Target, a phage-related protein from Deinococcus (possibly just one domain of it): MSDRELLWVGSSKQALLDMPEEVRREFGFVLRAVQQGQEHPSIKTWTGAAGVYEIRVNDPDSTYRTVYVANLPDAIYVLHAFQKKSMKGIKTSQRDKDMVRDGLGAARDHSRQVMAARATQAAPKRKEKKK

Starting nanobody: QVQLVESGGGLVQAGGSLRLSCAASGRISSNYIMGWFRQAPGKERDIVAAIDWSTGATYYADSVKGRFTISRDNAKNTVYLQMNSLKPEDTAVYYCNASRINRDSNELWSSWGQGTQVTVSS

A model of the two together, with the target as the first chain:
Amino acid sequence: MSDRELLWVGSSKQALLDMPEEVRREFGFVLRAVQQGQEHPSIKTWTGAAGVYEIRVNDPDSTYRTVYVANLPDAIYVLHAFQKKSMKGIKTSQRDKDMVRDGLGAARDHSRQVMAARATQAAPKRKEKKK
Amino acid sequence: QVQLVESGGGLVQAGGSLRLSCAASGRISSNYIMGWFRQAPGKERDIVAAIDWSTGATYYADSVKGRFTISRDNAKNTVYLQMNSLKPEDTAVYYCNASRINRDSNELWSSWGQGTQVTVSS
Repeated sequence: MSDRELLWVGSSKQALLDMPEEVRREFGFVLRAVQQGQEHPSIKTWTGAAGVYEIRVNDPDSTYRTVYVANLPDAIYVLHAFQKKSMKGIKTSQRDKDMVRDGLGAARDHSRQVMAARATQAAPKRKEKKK
Repeated sequence: QVQLVESGGGLVQAGGSLRLSCAASGRISSNYIMGWFRQAPGKERDIVAAIDWSTGATYYADSVKGRFTISRDNAKNTVYLQMNSLKPEDTAVYYCNASRINRDSNELWSSWGQGTQVTVSS
């Protein structure tokens, strides 16, 4: 059984790679579960935009580490990832929320183009062979 | 990242034609998909047409099939949208998009133009 493809919008992959190795392994485990269609307690619906899920890893040093994903028809998309120290109790800044929404837009637009291209390549074969 | 500049929009009567151009400032390689999207007031941005830069394979939204043609000019790093038999429903801001995936890293990078207005009067 094949896993869903995982795509990284913009700099989101590098942002996760900049995290400590043990944090990267934990995010990697959760992302694998998403690719396999499995639920995981660390995955929560994000209220900032429909269709976006938030993954958070525990942080004993008060660093907040969050990954945002969308499950689209062609792939799972990592939209944004960040780590930062708590600041006035604010965990997710408006800038981070905007980056998630921008990433979602880019992911949706790419997904539509991929799905459109796949439909064009498939259609001519069906017409010729079955009629 | 490539920068995209759309041109060719304007006002045209129903039944008329326009040709949109989207020039890229950077190199467009074989791993790009180029597309045209449009956004009418109060609506979401929708795909209109797309072309795979390497294969030339094309896609068209049902609403524009037979009327619009997407094409490319590799030498000019430019994609075109020929719009024929225009209808008032085609009125929108048209945006060019270039998307690519680095297949070694599975990273998606995309660029959008600023848009060009197309207005079709009855």

The site combines a target strand (Leu6 to Val9), its flanking loops, nearby Lys13, and a helix face running from Ala106 to Thr120. The nanobody's CDR3 pairs with the strand, while its framework, CDR1 and CDR2 meet the helix. Numbering is sequential along each chain, with no antibody scheme. All structures and binding outcomes here are computational predictions, evaluated in silico rather than measured. Each variant is compared with the parent, meaning the best design so far.

S99E changes a CDR3 serine that only grazes target Gln113. The calculation disfavors it. Glu99 hydrogen-bonds to target His110 and rests against it, but also sits close to target Asp109, and that repulsion probably outweighs the gain.

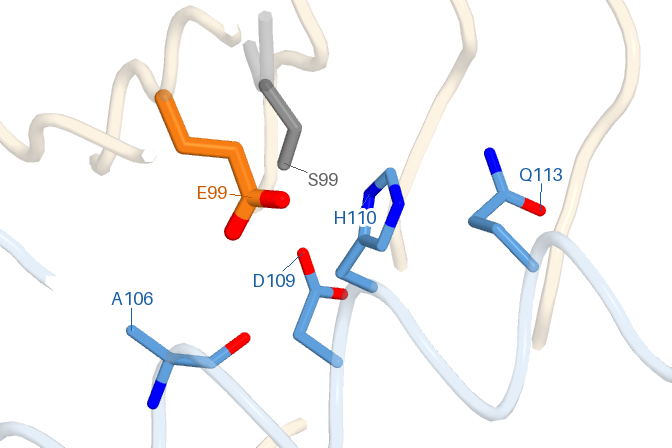
S99E near target Asp109, His110 and Gln113, with the old side chain in gray, the new one in orange and target residues in blue. Only one of the repeated predictions is pictured each time, with dashes for its possible hydrogen bonds; only those that persist from model to model count as bonds in the text.

A57S and S105F come together. Ala57 in CDR2 has no lasting target contact, and Ser105 in CDR3 makes a backbone hydrogen bond to target Lys13. The pair is predicted to bind more weakly. That bond survives and Ser57 stays unengaged, so the contacts don't explain the loss.

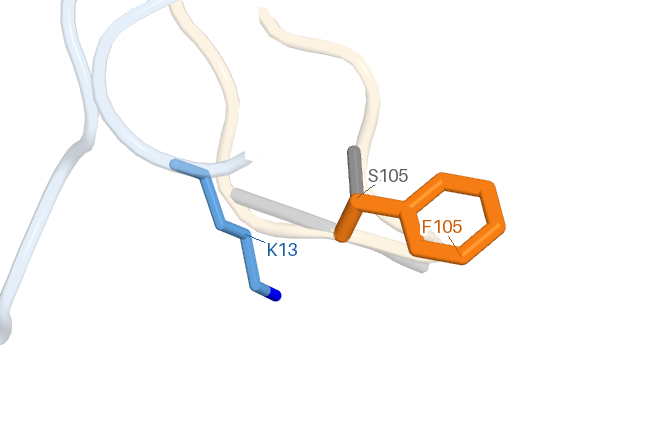
S105F beside target Lys13.

E107D and L108N alter neighbors in CDR3. Glu107 lies against target Lys13. Leu108 pairs its backbone with target Trp8 and Gly10, and nestles among Val9, Tyr77, Ala106 and His110. This variant underperforms in silico, and cannot be placed reliably on the target. A polar amide seems ill suited to that largely hydrophobic pocket, though the shorter acid may contribute.

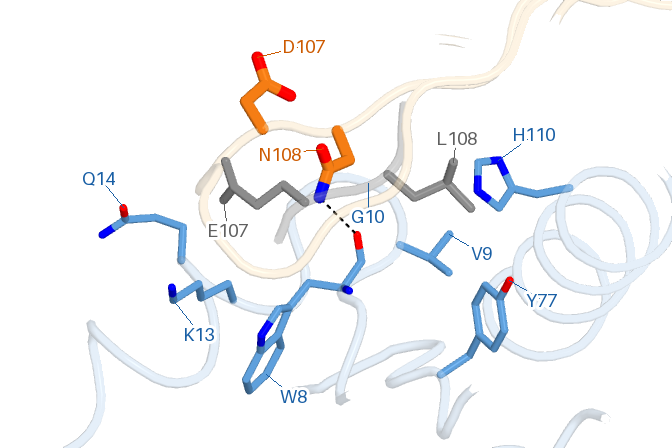
E107D and L108N with target Trp8, Val9, Gly10, Lys13 and Tyr77.

I33L swaps a CDR1 residue that leans on target Gln113. It is predicted to be harmless. Leucine keeps the contact, so the branching pattern seems unimportant.

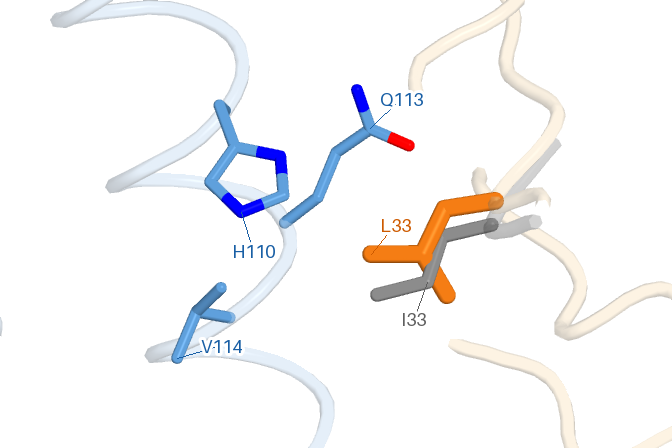
I33L near target His110, Gln113 and Val114.

W109Y shrinks the CDR3 ring covering target Gly10 and Ser11. The predicted effect is neutral. Tyrosine makes no persistent contact, suggesting that this patch adds little.

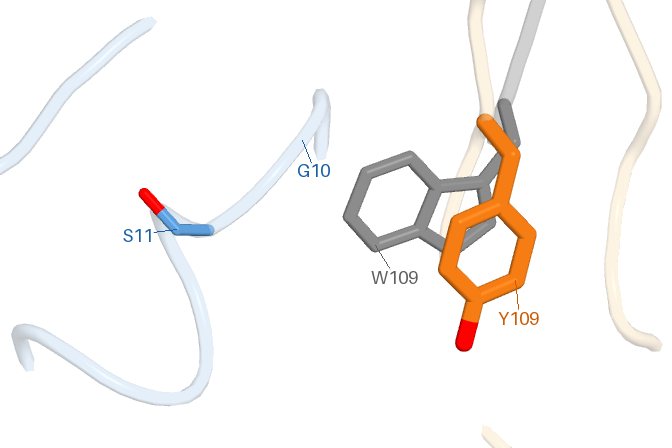
W109Y beside target Gly10 and Ser11.

Y59G removes a CDR2 ring that touches target Ala116, while N97V changes a CDR3 residue with no stable contact. The calculation strongly disfavors the combination, and no dependable binding arrangement emerges. Losing the ring and loosening the backbone is a plausible cause, but the mutations aren't separated.

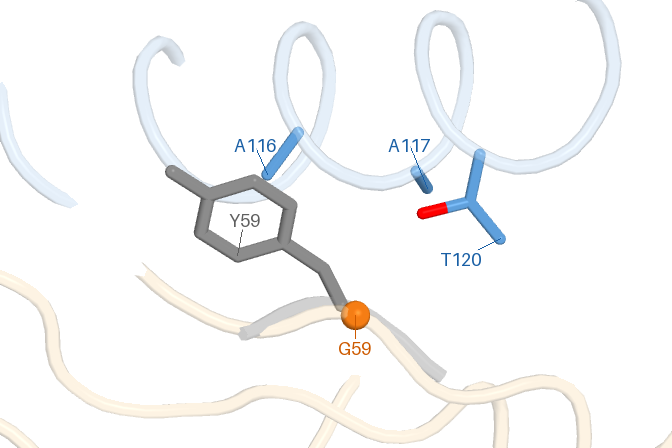
Y59G, overlaid on the parent's pose, near target Ala116, Ala117 and Thr120.

N97I changes that same unengaged asparagine alone. Predicted binding is about unchanged, and isoleucine makes no lasting contact either. Tolerance of a valine-like residue here points toward Y59G as the problem in the previous variant.

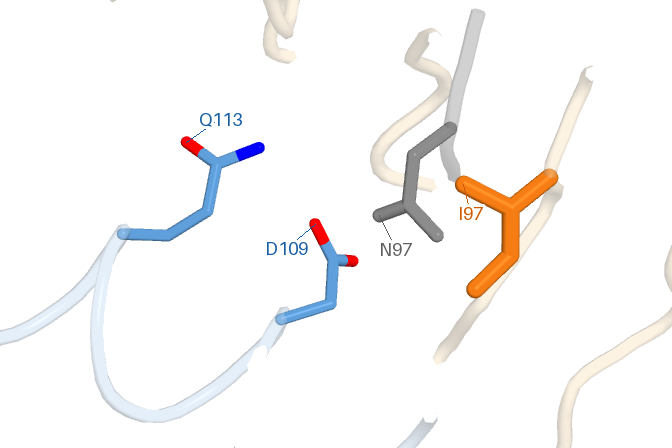
N97I near target Asp109 and Gln113.

I33R and N106K add positive charge. Ile33 touches target Gln113, while Asn106 in CDR3 hydrogen-bonds to the backbone of target Leu6, lies against Leu7 and pairs backbones with Trp8. The variant is predicted to bind more tightly and becomes the parent. Arg33 forms a salt bridge with target Asp109 and adds a hydrogen bond to Gln113. Lys106 trades the Leu6 bond for a salt bridge with target Glu5, keeping its other contacts.

The nanobody also shifts: framework Glu44 and Arg45 pair with target Arg108 and Asp102 respectively, Phe37 reaches target Gly105, and Ile101 leaves target Leu7. Better charge matching likely helps, though neither mutation can be credited individually.

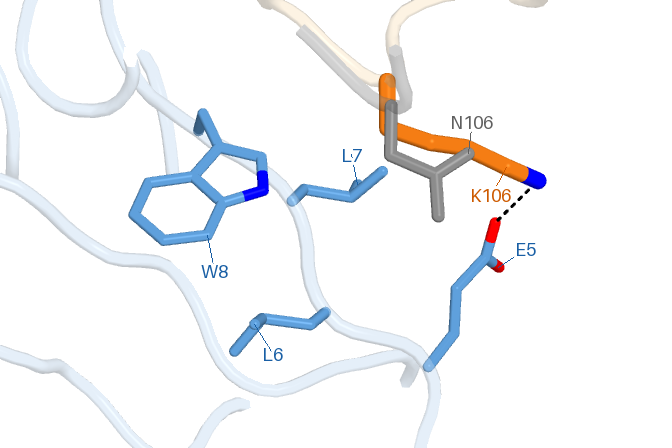
N106K along target Glu5, Leu6, Leu7 and Trp8.

I101L and L108Q modify CDR3, where Ile101 touches target His110 and Leu108 occupies its pocket by the strand. The predicted effect is strongly negative, leaving the binding geometry uncertain. Again a polar group replaces the pocket leucine, and again a second mutation clouds the attribution.

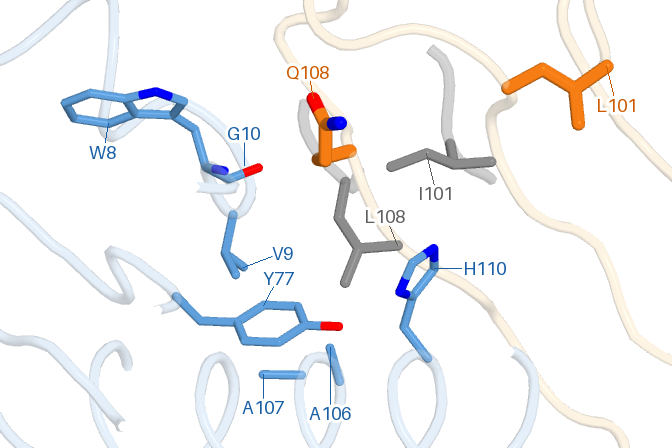
I101L and L108Q with target Trp8, Val9, Tyr77, Ala106 and His110.

A50G removes a CDR2 methyl group that, in this parent, just brushes target Asp109. It outperforms in silico and is carried forward with I33R and N106K. Gly50 has no stable target contact, but the nanobody moves again. Glu44 now forms a salt bridge with target Arg112, and Arg45 forms one with Asp109 and a backbone hydrogen bond to Arg112. Arg33 loses its salt bridge and hydrogen bond, and Phe37 leaves target Gly105. The benefit appears indirect, perhaps because extra room or flexibility lets the framework settle against the helix.

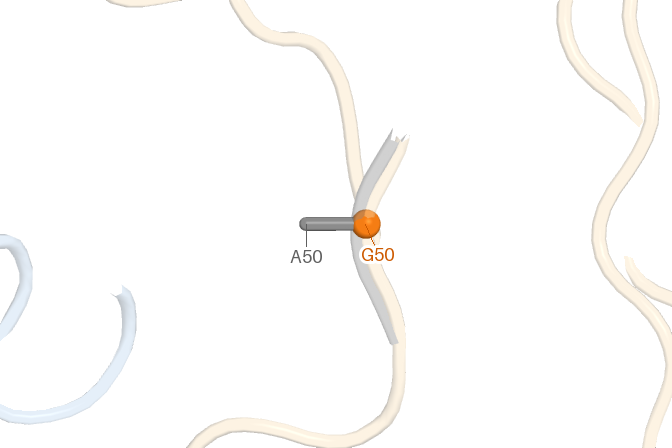
A50G, with the earlier binder overlaid on the new pose and no target residue near enough to show.

R33V shortens a side chain that now simply rests on target Gln113. It is predicted to be harmful. Valine still touches Gln113, so the contacts give no clear reason, though arginine's reach or its charge may matter.

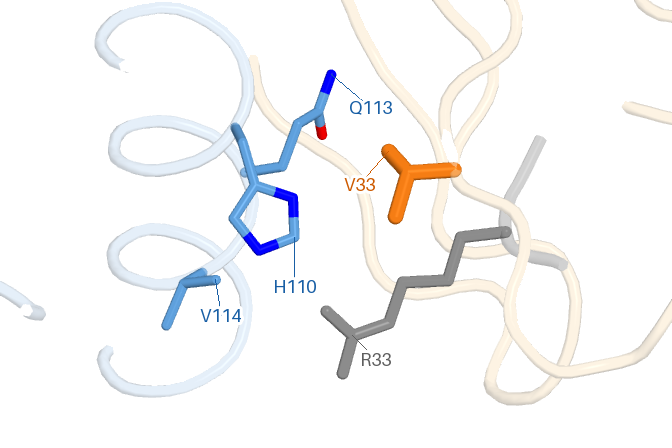
R33V near target His110, Gln113 and Val114.

R33T and L108N replace the arginine on target Gln113 and the leucine against target Val9 and His110. Predicted binding is much weaker, and the complex cannot be modelled with confidence. Both could contribute, since threonine is as short as valine and asparagine makes the pocket residue polar.

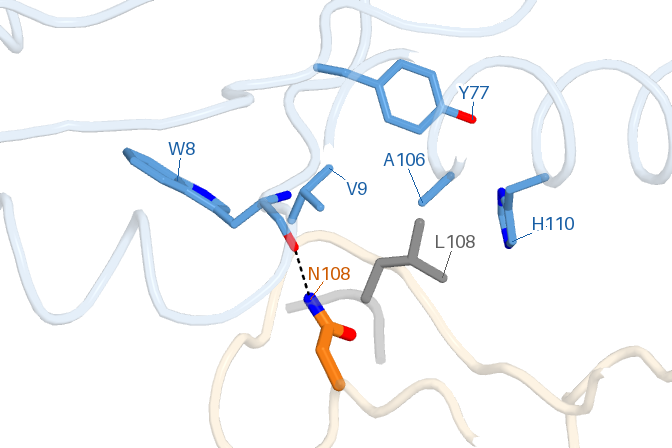
L108N among target Trp8, Val9, Tyr77, Ala106 and His110.

I101L now appears alone, in a parent whose Ile101 touches both target Leu7 and His110. The variant underperforms in silico. Leucine keeps Leu7 but loses His110, so isoleucine's shape seems better at spanning strand and helix. The drop is smaller than with L108Q included, hinting that the glutamine carried its own cost, although the parents differ.

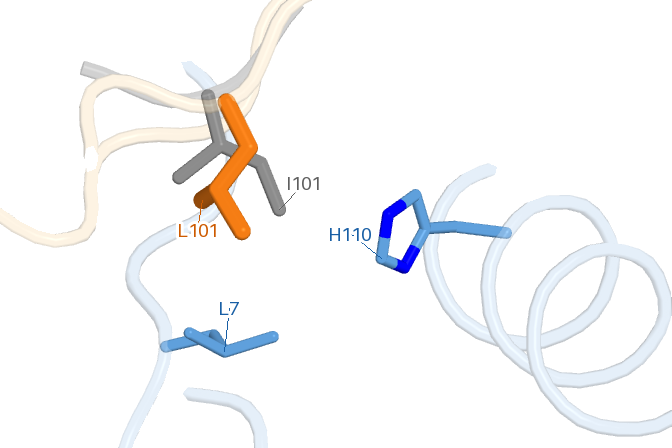
I101L with target Leu7 and His110.

S99G and L108A trim Ser99, which skims target His110 and Gln113, and the pocket-filling Leu108. The pair is strongly disfavored by the calculation, with no trustworthy placement on the target. Alanine is nonpolar but probably too small for the pocket, and glycine may also loosen CDR3.

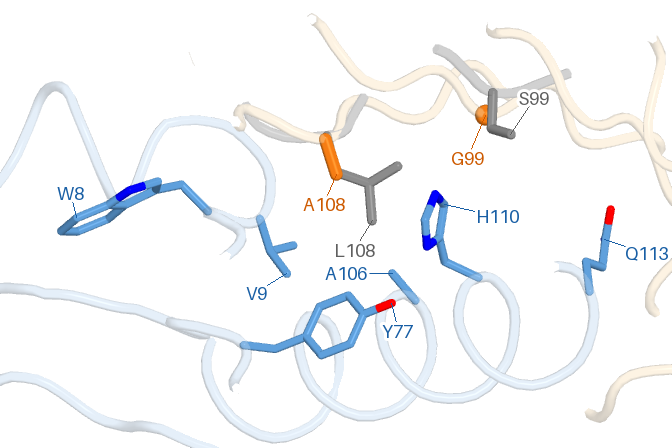
S99G and L108A with target Trp8, Val9, Tyr77, His110 and Gln113.

R33G and S105L change the arginine on target Gln113 and the serine whose backbone bonds to target Lys13. Together they are predicted to be very harmful. Gly33 hardly reaches Gln113, while Leu105 keeps the backbone bond. The binder shifts, gaining a salt bridge from Glu107 to target Lys13 but losing the links from Arg45 to target Asp109 and from Tyr59 to target Ala117. A looser hold on the helix may be responsible, and either mutation could play a part.

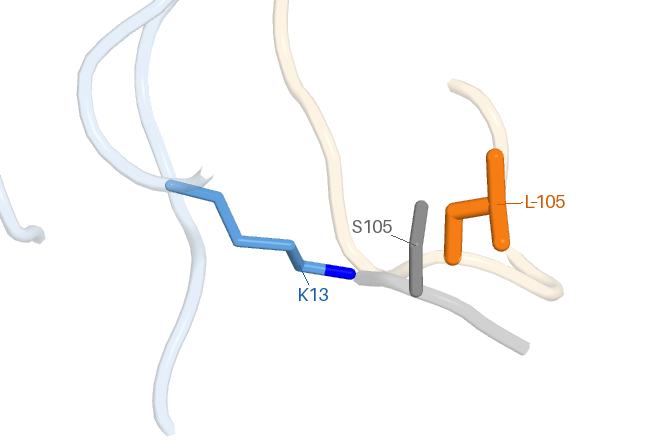
S105L beside target Lys13.

Y59A removes a ring that now hydrogen-bonds to target Gln113 and lies across Gln113, Ala116, Ala117 and Thr120. The predicted effect is negative. Alanine retains only Ala117, so the lost coverage of the helix is the likely reason, consistent with the Y59G variant.

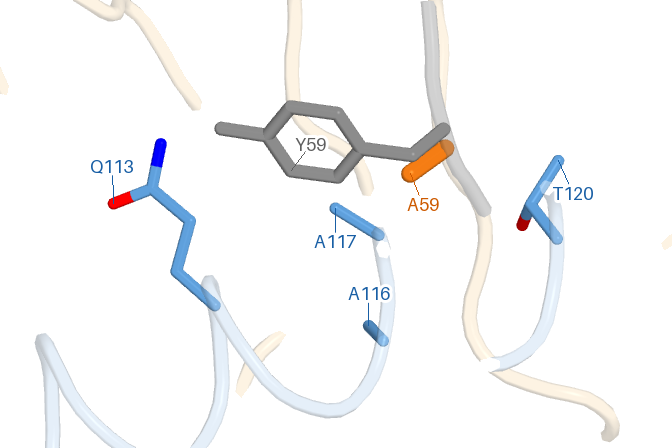
Y59A along target Gln113, Ala116, Ala117 and Thr120.

The best design overall carries I33R, A50G and N106K. It is predicted to bind far more tightly than the starting nanobody, with moderate confidence in the modelled interface.

Final sequence: QVQLVESGGGLVQAGGSLRLSCAASGRISSNYRMGWFRQAPGKERDIVAGIDWSTGATYYADSVKGRFTISRDNAKNTVYLQMNSLKPEDTAVYYCNASRINRDSKELWSSWGQGTQVTVSS

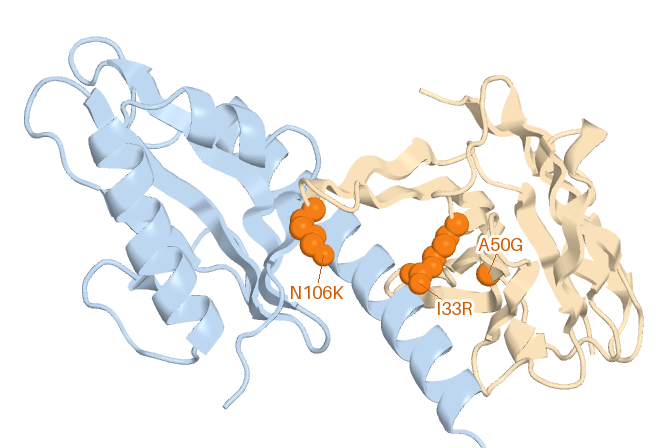
The final complex, with the target in pale blue, the nanobody in pale orange and the mutated side chains as orange spheres.

Along the target's strand, the predictions favor a CDR3 that pairs backbones with Trp8 and Gly10 and places a sizeable hydrophobic side chain by Val9 and His110. Every variant replacing the binder's Leu108 fares worse, although none changes it alone. Binder Ile101 is preferred to leucine for spanning strand and helix, and Lys106 complements target Glu5, with its benefit seen only alongside Arg33.

Along the helix, they favor a long basic residue at binder position 33, glycine at 50 and a large ring such as tyrosine at 59. In the final model, framework Arg45 pairs with target Asp109, while Glu44 and Asp46 pair with target Arg112. Binder positions 97 and 109 tolerate the single mutations tried. The calculations argue against an acid at binder position 99, small residues at 33 or 59, polar or small ones at 108 and, less certainly, bulky hydrophobic ones at 105.